Researcher: A methionine on the target, a bacterial acyl-CoA-binding protein, sits among side chains from all three helices of our starting minibinder.

The target sequence is: MDIHQQFEQAQEQLNTLTTRPNNDMLLSLYSLFKQASEGDCTGTRPSAFSMAKFAKFTAWEKQAGRSAEECMEEYIDLVKRLVN

The starting binder is: SNLSEEEAVAIIDEIIDRVVENYEPGDFFGDNLDEAQIDDLGDFLVDKMFEAFARLFSAISPEIIERKREKFKRKFRAHMRRLAQ

Co-folded model of the target and the binder:
Amino acid sequence: MDIHQQFEQAQEQLNTLTTRPNNDMLLSLYSLFKQASEGDCTGTRPSAFSMAKFAKFTAWEKQAGRSAEECMEEYIDLVKRLVN
Amino acid sequence: SNLSEEEAVAIIDEIIDRVVENYEPGDFFGDNLDEAQIDDLGDFLVDKMFEAFARLFSAISPEIIERKREKFKRKFRAHMRRLAQ
Repeated sequence: MDIHQQFEQAQEQLNTLTTRPNNDMLLSLYSLFKQASEGDCTGTRPSAFSMAKFAKFTAWEKQAGRSAEECMEEYIDLVKRLVN
Repeated sequence: SNLSEEEAVAIIDEIIDRVVENYEPGDFFGDNLDEAQIDDLGDFLVDKMFEAFARLFSAISPEIIERKREKFKRKFRAHMRRLAQ
């Protein structure tokens, strides 16, 4: 199974979880997904007045420069820890 | 940044007040959170914002930053309790 197929499978596995991952894990998964799927953050920085949007944008911004494959590998590893 | 400590503190206080007013459920990963999960999420998000504030507002002493962080957490929790009533 190639890395893109593993990445899609990990997304499906994540949707089957019945226990909510901790907040650090959720933010990491979000940022890796965005970097892998869309590349470097290029959108307008949201207002700090929305805490969640600000945290999401900042976490995605920190992934800048990482390749899609690199982020897919880390995402897959994190999901494996959550389901195993 | 070229901001004085007094100017940076005023900006942070404005942000704190505005964030509580503009909180929108569902902005972060999932729904149906219980009260403890909401408090934990709020604390987490405040901590993430203050990581950024430390970089953006280097003029503010660490002691003041920590007091504002704790004030923000208390205001957010109080707000969420009011919404639940």

What surrounds that methionine?

Modeller: Target M51 meets binder V19, L45, M49, F72 and F76, while nearby target F49 lies against the binder's first helix. The binder's loop residues F28 and F29 cover a patch including target L26, L27, Y30 and K56, and its second helix passes the polar target residues N23 and D24. These structures, and every change in binding we discuss, are computed rather than measured.

Researcher: Should I prioritize I11K when choosing which binders to make?

Modeller: Yes, predicted binding rises, and this candidate becomes the incumbent, the design that further edits build on. Neither isoleucine nor lysine at this first-helix position keeps in contact with the target. Binder K48 even loses its salt bridge to target D24 and its packing against target L27, so the contacts do not explain the gain.

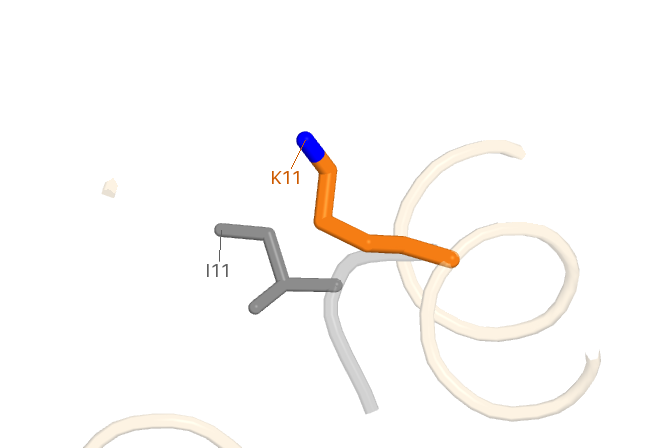
Binder edit I11K, with the old side chain gray and the new one orange; target residues, blue in close-ups, are too distant to appear. In every panel, a dashed line is a polar contact in that particular model; the discussion ignores those that don't recur across predictions.

Researcher: Suppose I say I15V/D40S would impair recognition of the target. True?

Modeller: True, predicted recognition is impaired, so the incumbent stays. In the first helix, I15 rests against target F49, which the shorter valine only grazes. In the second, serine preserves the hydrogen bond that D40 makes to target N23. Thinner hydrophobic contact is a plausible cost, but its effect cannot be separated from removing the aspartate.

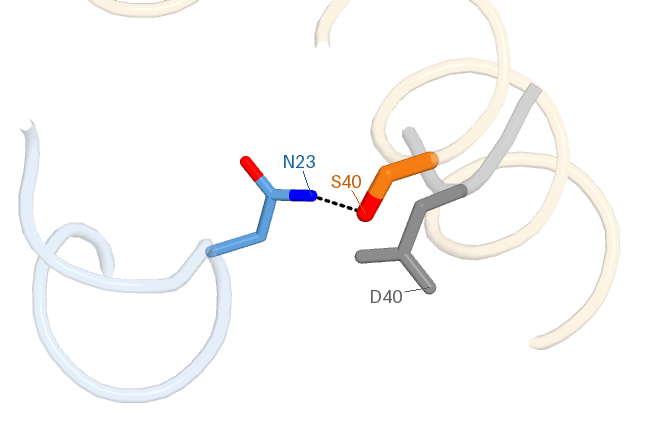
Binder edit D40S beside target N23.

Researcher: Would you expect I15V/F53V to help this binder engage the target?

Modeller: No, I expect it to hinder engagement. This time V15 maintains contact with target F49. Binder F53, in the second helix, lies against target A48 and F54, whereas valine only skims target A48 and F49. Binder R18 also loses target F49, though other contacts form with target R20 and K56. Shrinking both side chains probably leaves this nonpolar surface less well covered.

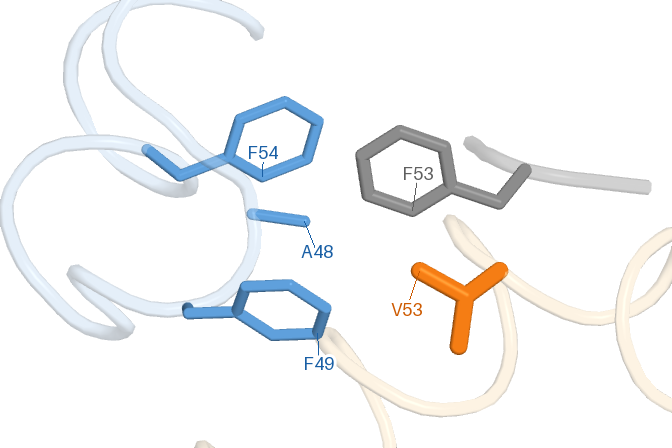
Binder edit F53V with target A48, F49 and F54.

Researcher: Can you tell me whether D13Q/Q37E/D40S makes this a weaker binder?

Modeller: Yes, a far weaker one in the prediction. Position 13, in the first helix, has no lasting target contact, and position 37, in the second, only brushes target R20 either way. S40 still hydrogen-bonds to target N23, now through its backbone too. Binder F28 trades target N23 for K56, and binder M49 loses target A48. Both candidates containing D40S fare worse, which casts suspicion on it without isolating it.

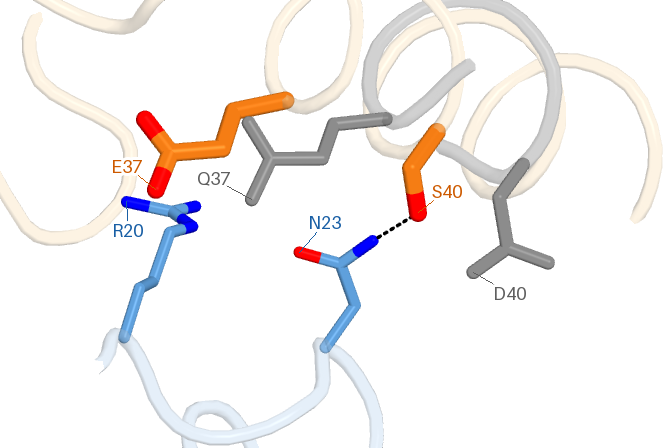
Binder edits D40S/Q37E with target R20 and N23.

Researcher: Does E24K/Q37E/F50V deserve priority?

Modeller: Yes, computed binding rises, and all three edits join I11K in the incumbent. Loop position 24 and second-helix position 50 have no stable target contact before or after. Glutamate at 37 could complement the positive charge of target R20, but it hardly reaches that residue, just like the glutamine. Some packing against target A48 and F49 disappears, so the contacts leave this improvement unexplained.

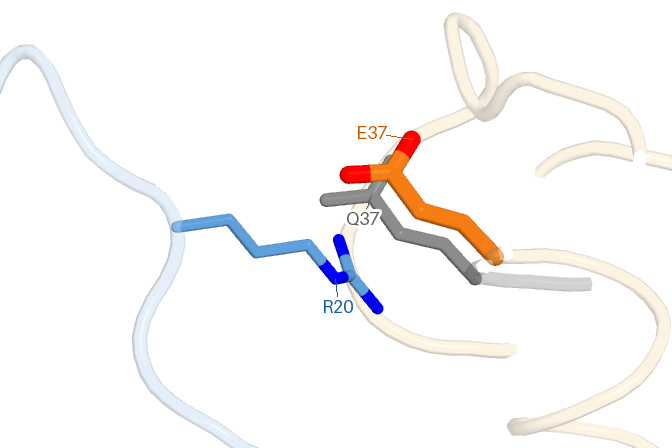
Binder edit Q37E near target R20.

Researcher: L41F/L45W/M49V would impair recognition. True or false?

Modeller: True, and severely, according to the prediction. All three lie in the second helix: L41 grazes target N23, L45 presses against target M51, and M49 meets target M51 and F54. The candidate cannot be placed reliably on the target, so its contacts are unknown. Adding bulky rings while shortening a flexible methionine may spoil the fit around target M51.

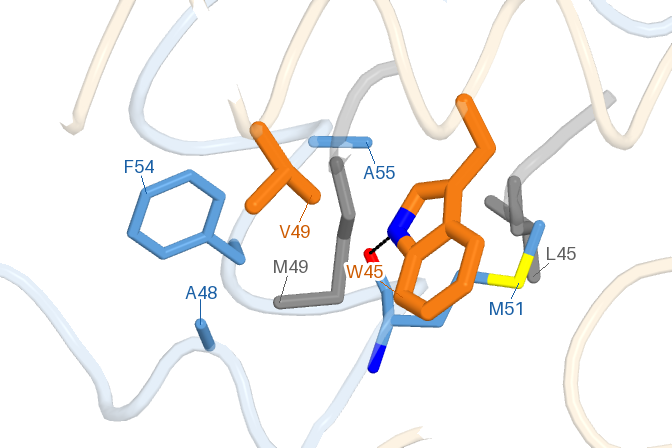
Binder edits L45W/M49V with target A48, M51, F54 and A55.

Researcher: Is R18K/D27N/L45F likely to help engagement?

Modeller: No, it is predicted to hinder engagement greatly. Lysine at 18 still meets target F49, while asparagine at loop position 27 loses the aspartate's faint contact with target K56. F45 reaches beyond target M51 to A52 and A55, and the binder's loop contacts shift: F28 gains target L26 and K56 but loses A52, and F29 loses target K56. Crowding at 45 would fit both this result and the tryptophan candidate, although neither tests it alone.

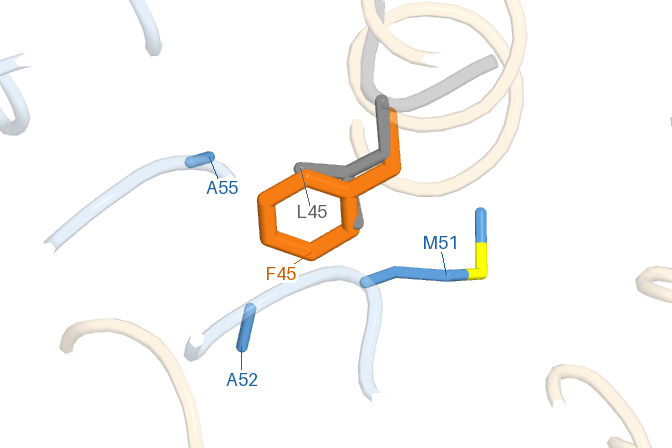
Binder edit L45F with target M51, A52 and A55.

Researcher: I wonder whether F29L makes this a weaker binder.

Modeller: Yes, it is modelled as weaker. Leucine retains the loop's backbone hydrogen bond to target R20 and still touches target L26, Y30 and K56. However, binder F28 loses its own backbone bond to target R20, and binder Y23 loses target M51. As this edit stands alone, I infer that the broad aromatic ring fills the patch and supports the surrounding loop better than leucine does.

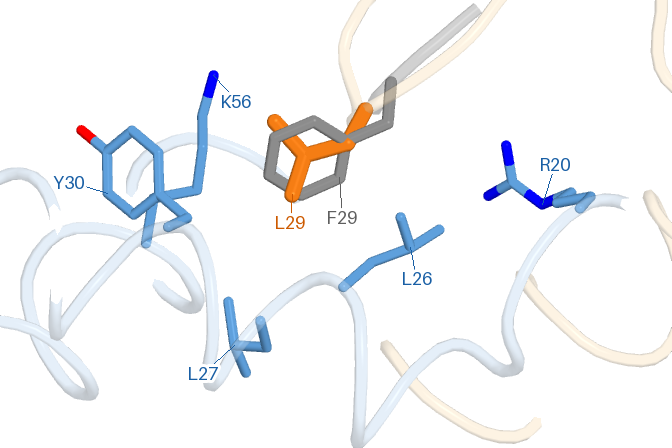
Binder edit F29L with target R20, L26, L27, Y30 and K56.

Researcher: Should K48F/V50Q/A54P be high on my list to make?

Modeller: No, deprioritize it; predicted binding falls. Binder K48 only skirts target D24, L27 and F54, whereas phenylalanine settles against target M51, F54 and A55. Binder positions 50 and 54 still make no sustained contact. Contacts appear elsewhere, but binder D40 loses its hydrogen bond to target N23, and binder M49 loses target F54. Proline lacks a backbone amide hydrogen and may disturb the second helix, though any of these edits could contribute.

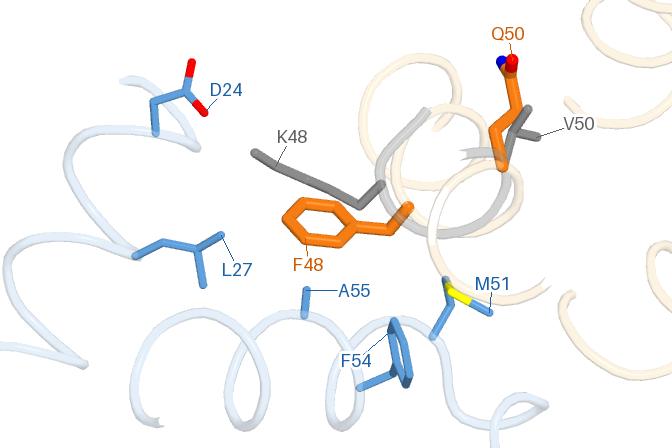
Binder edits K48F/V50Q with target D24, L27, M51, F54 and A55.

Researcher: Is it true that D34T/R55E would impair recognition?

Modeller: Not true; predicted recognition improves, and the incumbent takes both edits. Neither loop position 34 nor second-helix position 55 holds a target contact, before or after. Elsewhere, binder I15 regains target F49, binder N22 hydrogen-bonds to that residue's backbone, and binder Y23 moves from target M51 to A52. Binder D40 loses a hydrogen bond to target N23, and binder M49 loses target F54. The benefit seems indirect, perhaps from a change in how the binder sits.

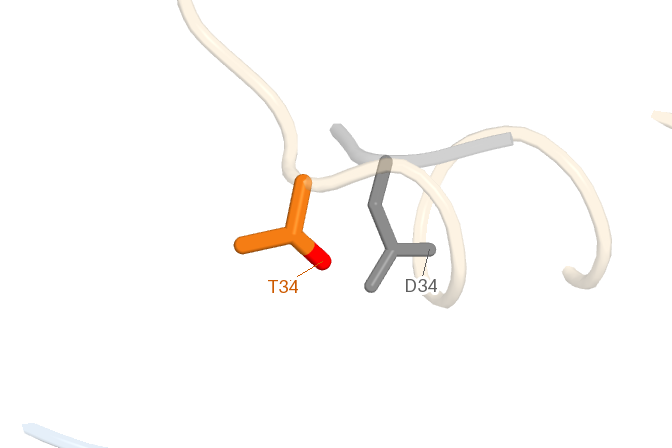
Binder edit D34T, with no target residue near enough to draw.

Researcher: Would E37Q/M49Y/F53Y help the binder engage?

Modeller: No, modelled engagement is much poorer. Position 37 now lies against target R20, and reverting to glutamine keeps that contact without the complementary charge. Y49 still meets target M51, while Y53 retains target A48 but loses F49. Tyrosine hydroxyls may be awkward to bury against these nonpolar residues, but the three effects are entangled.

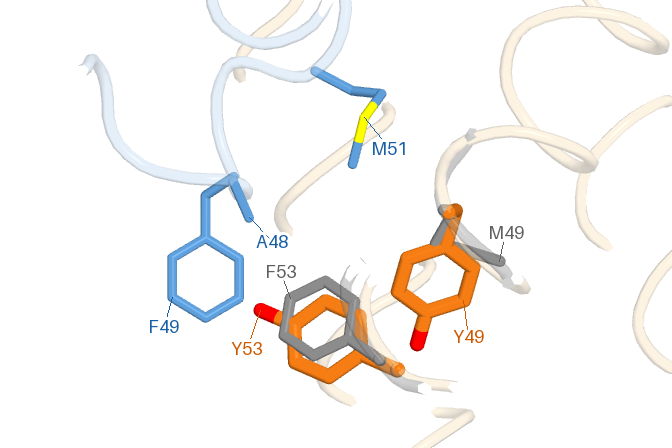
Binder edits F53Y/M49Y with target A48, F49 and M51.

Researcher: Could you tell me if F44Y weakens binding?

Modeller: Yes, computed binding is weaker. Binder F44, in the second helix, rests against target N23 and D24. Tyrosine keeps both, reaches target L27 and hydrogen-bonds to target D24, so the contacts alone do not account for the decline. One possibility is that the new bond fails to repay the cost of stripping water from the hydroxyl and carboxylate.

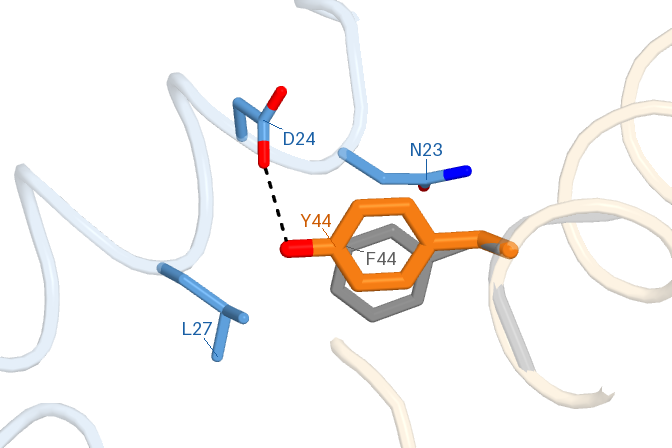
Binder edit F44Y with target N23, D24 and L27.

Researcher: Would you prioritize F28Y/K48F?

Modeller: No, predicted binding falls sharply. Y28 preserves the phenylalanine's contacts and adds a hydrogen bond to the backbone of target N23. In this incumbent K48 lies along target M51 and A55, and phenylalanine adds target L27 and T58. Nothing in those gains explains the drop. Burying a hydroxyl or removing the lysine's charge might be costly; both candidates with K48F lose, but each carries other changes.

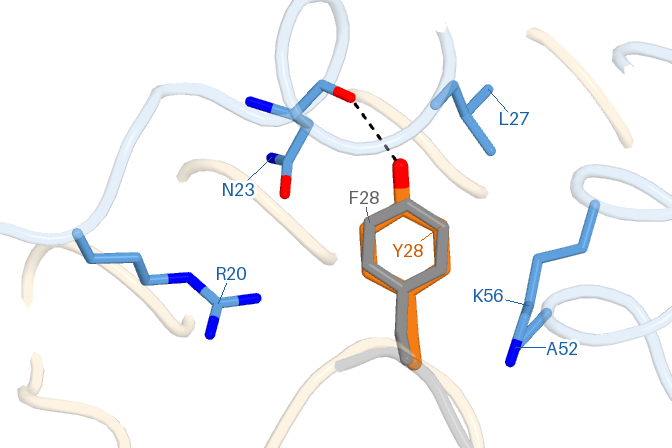
Binder edit F28Y with target R20, N23, L27, A52 and K56.

Researcher: Take the claim that R18I/L41Q would impair recognition. Does it hold?

Modeller: It holds; recognition is expected to suffer. Isoleucine at 18 still contacts target F49, and glutamine at 41 stays peripheral, brushing target R20 as well as N23. Among other shifts, binder E37 gains a salt bridge to target R20, while binder I15 loses target F49. A short, branched side chain at 18 may suit this edge less well than arginine, although L41Q could also matter.

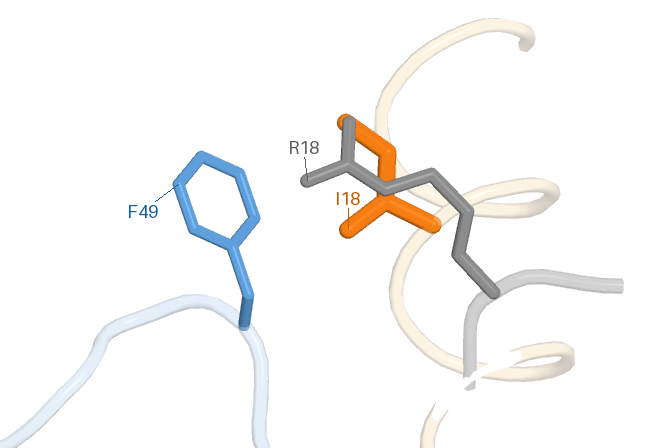
Binder edit R18I beside target F49.

Researcher: Do you expect R18D to help engagement?

Modeller: No, the prediction is that it hinders engagement. Aspartate still touches target F49, but binder N22 loses its hydrogen bond to that residue's backbone. A new contact between binder A52 and target F54 does not compensate. Arginine's long chain and flat guanidinium group may suit the aromatic ring, an inference consistent with the lysine and isoleucine candidates too.

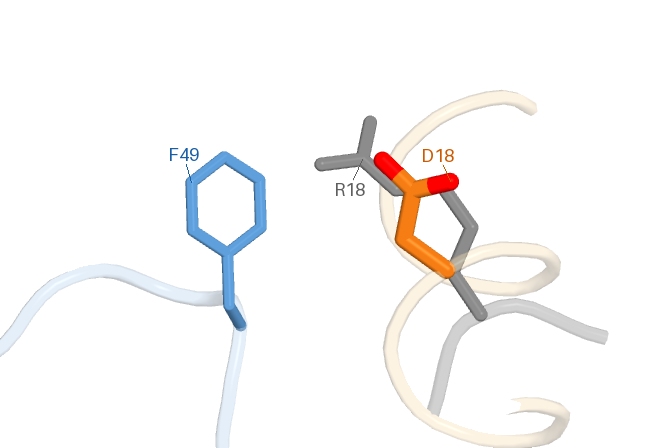
Binder edit R18D beside target F49.

Researcher: I am wondering whether V19R/F29I gives a weaker binder.

Modeller: Yes, it is predicted to be far weaker. Binder V19, in the first helix, contacts target F49 and M51, while F29 covers target L26, L27, Y30 and K56 and bonds through its backbone to target R20. No dependable bound arrangement emerges for the candidate. Putting a large charged residue at one hydrophobic patch while removing a ring from the other plausibly disrupts both.

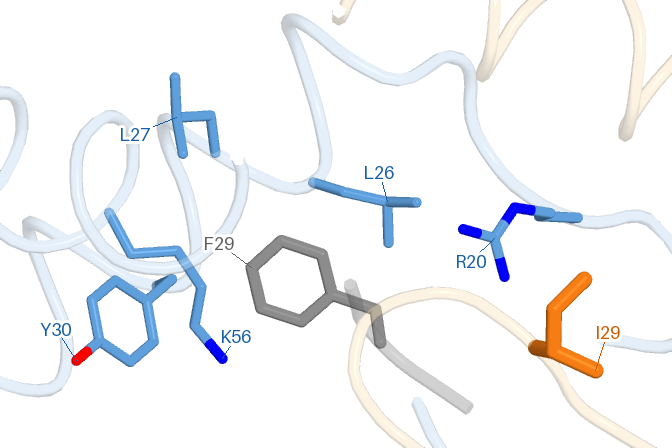
Binder edit F29I, overlaid on the incumbent's pose, with target R20, L26, L27, Y30 and K56.

Researcher: Which design comes out best overall?

Modeller: The incumbent carrying I11K/E24K/D34T/Q37E/F50V/R55E. Its predicted binding is far better than the starting design's, and its interface is modelled with confidence.

Its sequence is: SNLSEEEAVAKIDEIIDRVVENYKPGDFFGDNLTEAEIDDLGDFLVDKMVEAFAELFSAISPEIIERKREKFKRKFRAHMRRLAQ

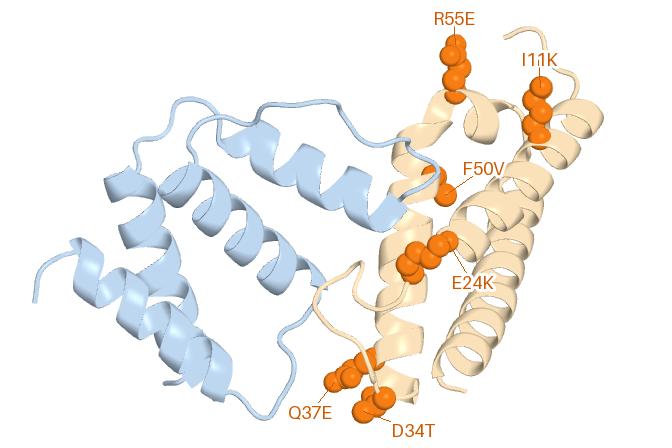
The whole final complex, with the target pale blue, the binder pale orange and side chains that differ from the start as orange spheres.

Researcher: What does this target want from a binder?

Modeller: The predictions favor preserving two hydrophobic contact areas and varying their surroundings. Of the retained edits, only Q37E ends up against the target, where it joins binder L33 beside target R20.

Around target F49 and M51, they favor aliphatic side chains at binder I15, V19, L45 and M49, phenylalanine at 53 and arginine at 18, with binder N22 bonding to the target backbone and K48 lying alongside target M51. Across target L26, L27, Y30 and K56, they favor the binder's loop phenylalanines, F28 and F29, whose backbone bonds to target R20. Binder D40 and F44 cover the polar edge around target N23.

The single edits argue against leucine at binder position 29, tyrosine at 44 and aspartate at 18. Less directly, the combined edits argue against shrinking 15 or 53, charging 19, serine at 40, rings at 45 or 48, and tyrosine at 28, 49 or 53. An extra contact or hydrogen bond is not enough reason to expect tighter binding here.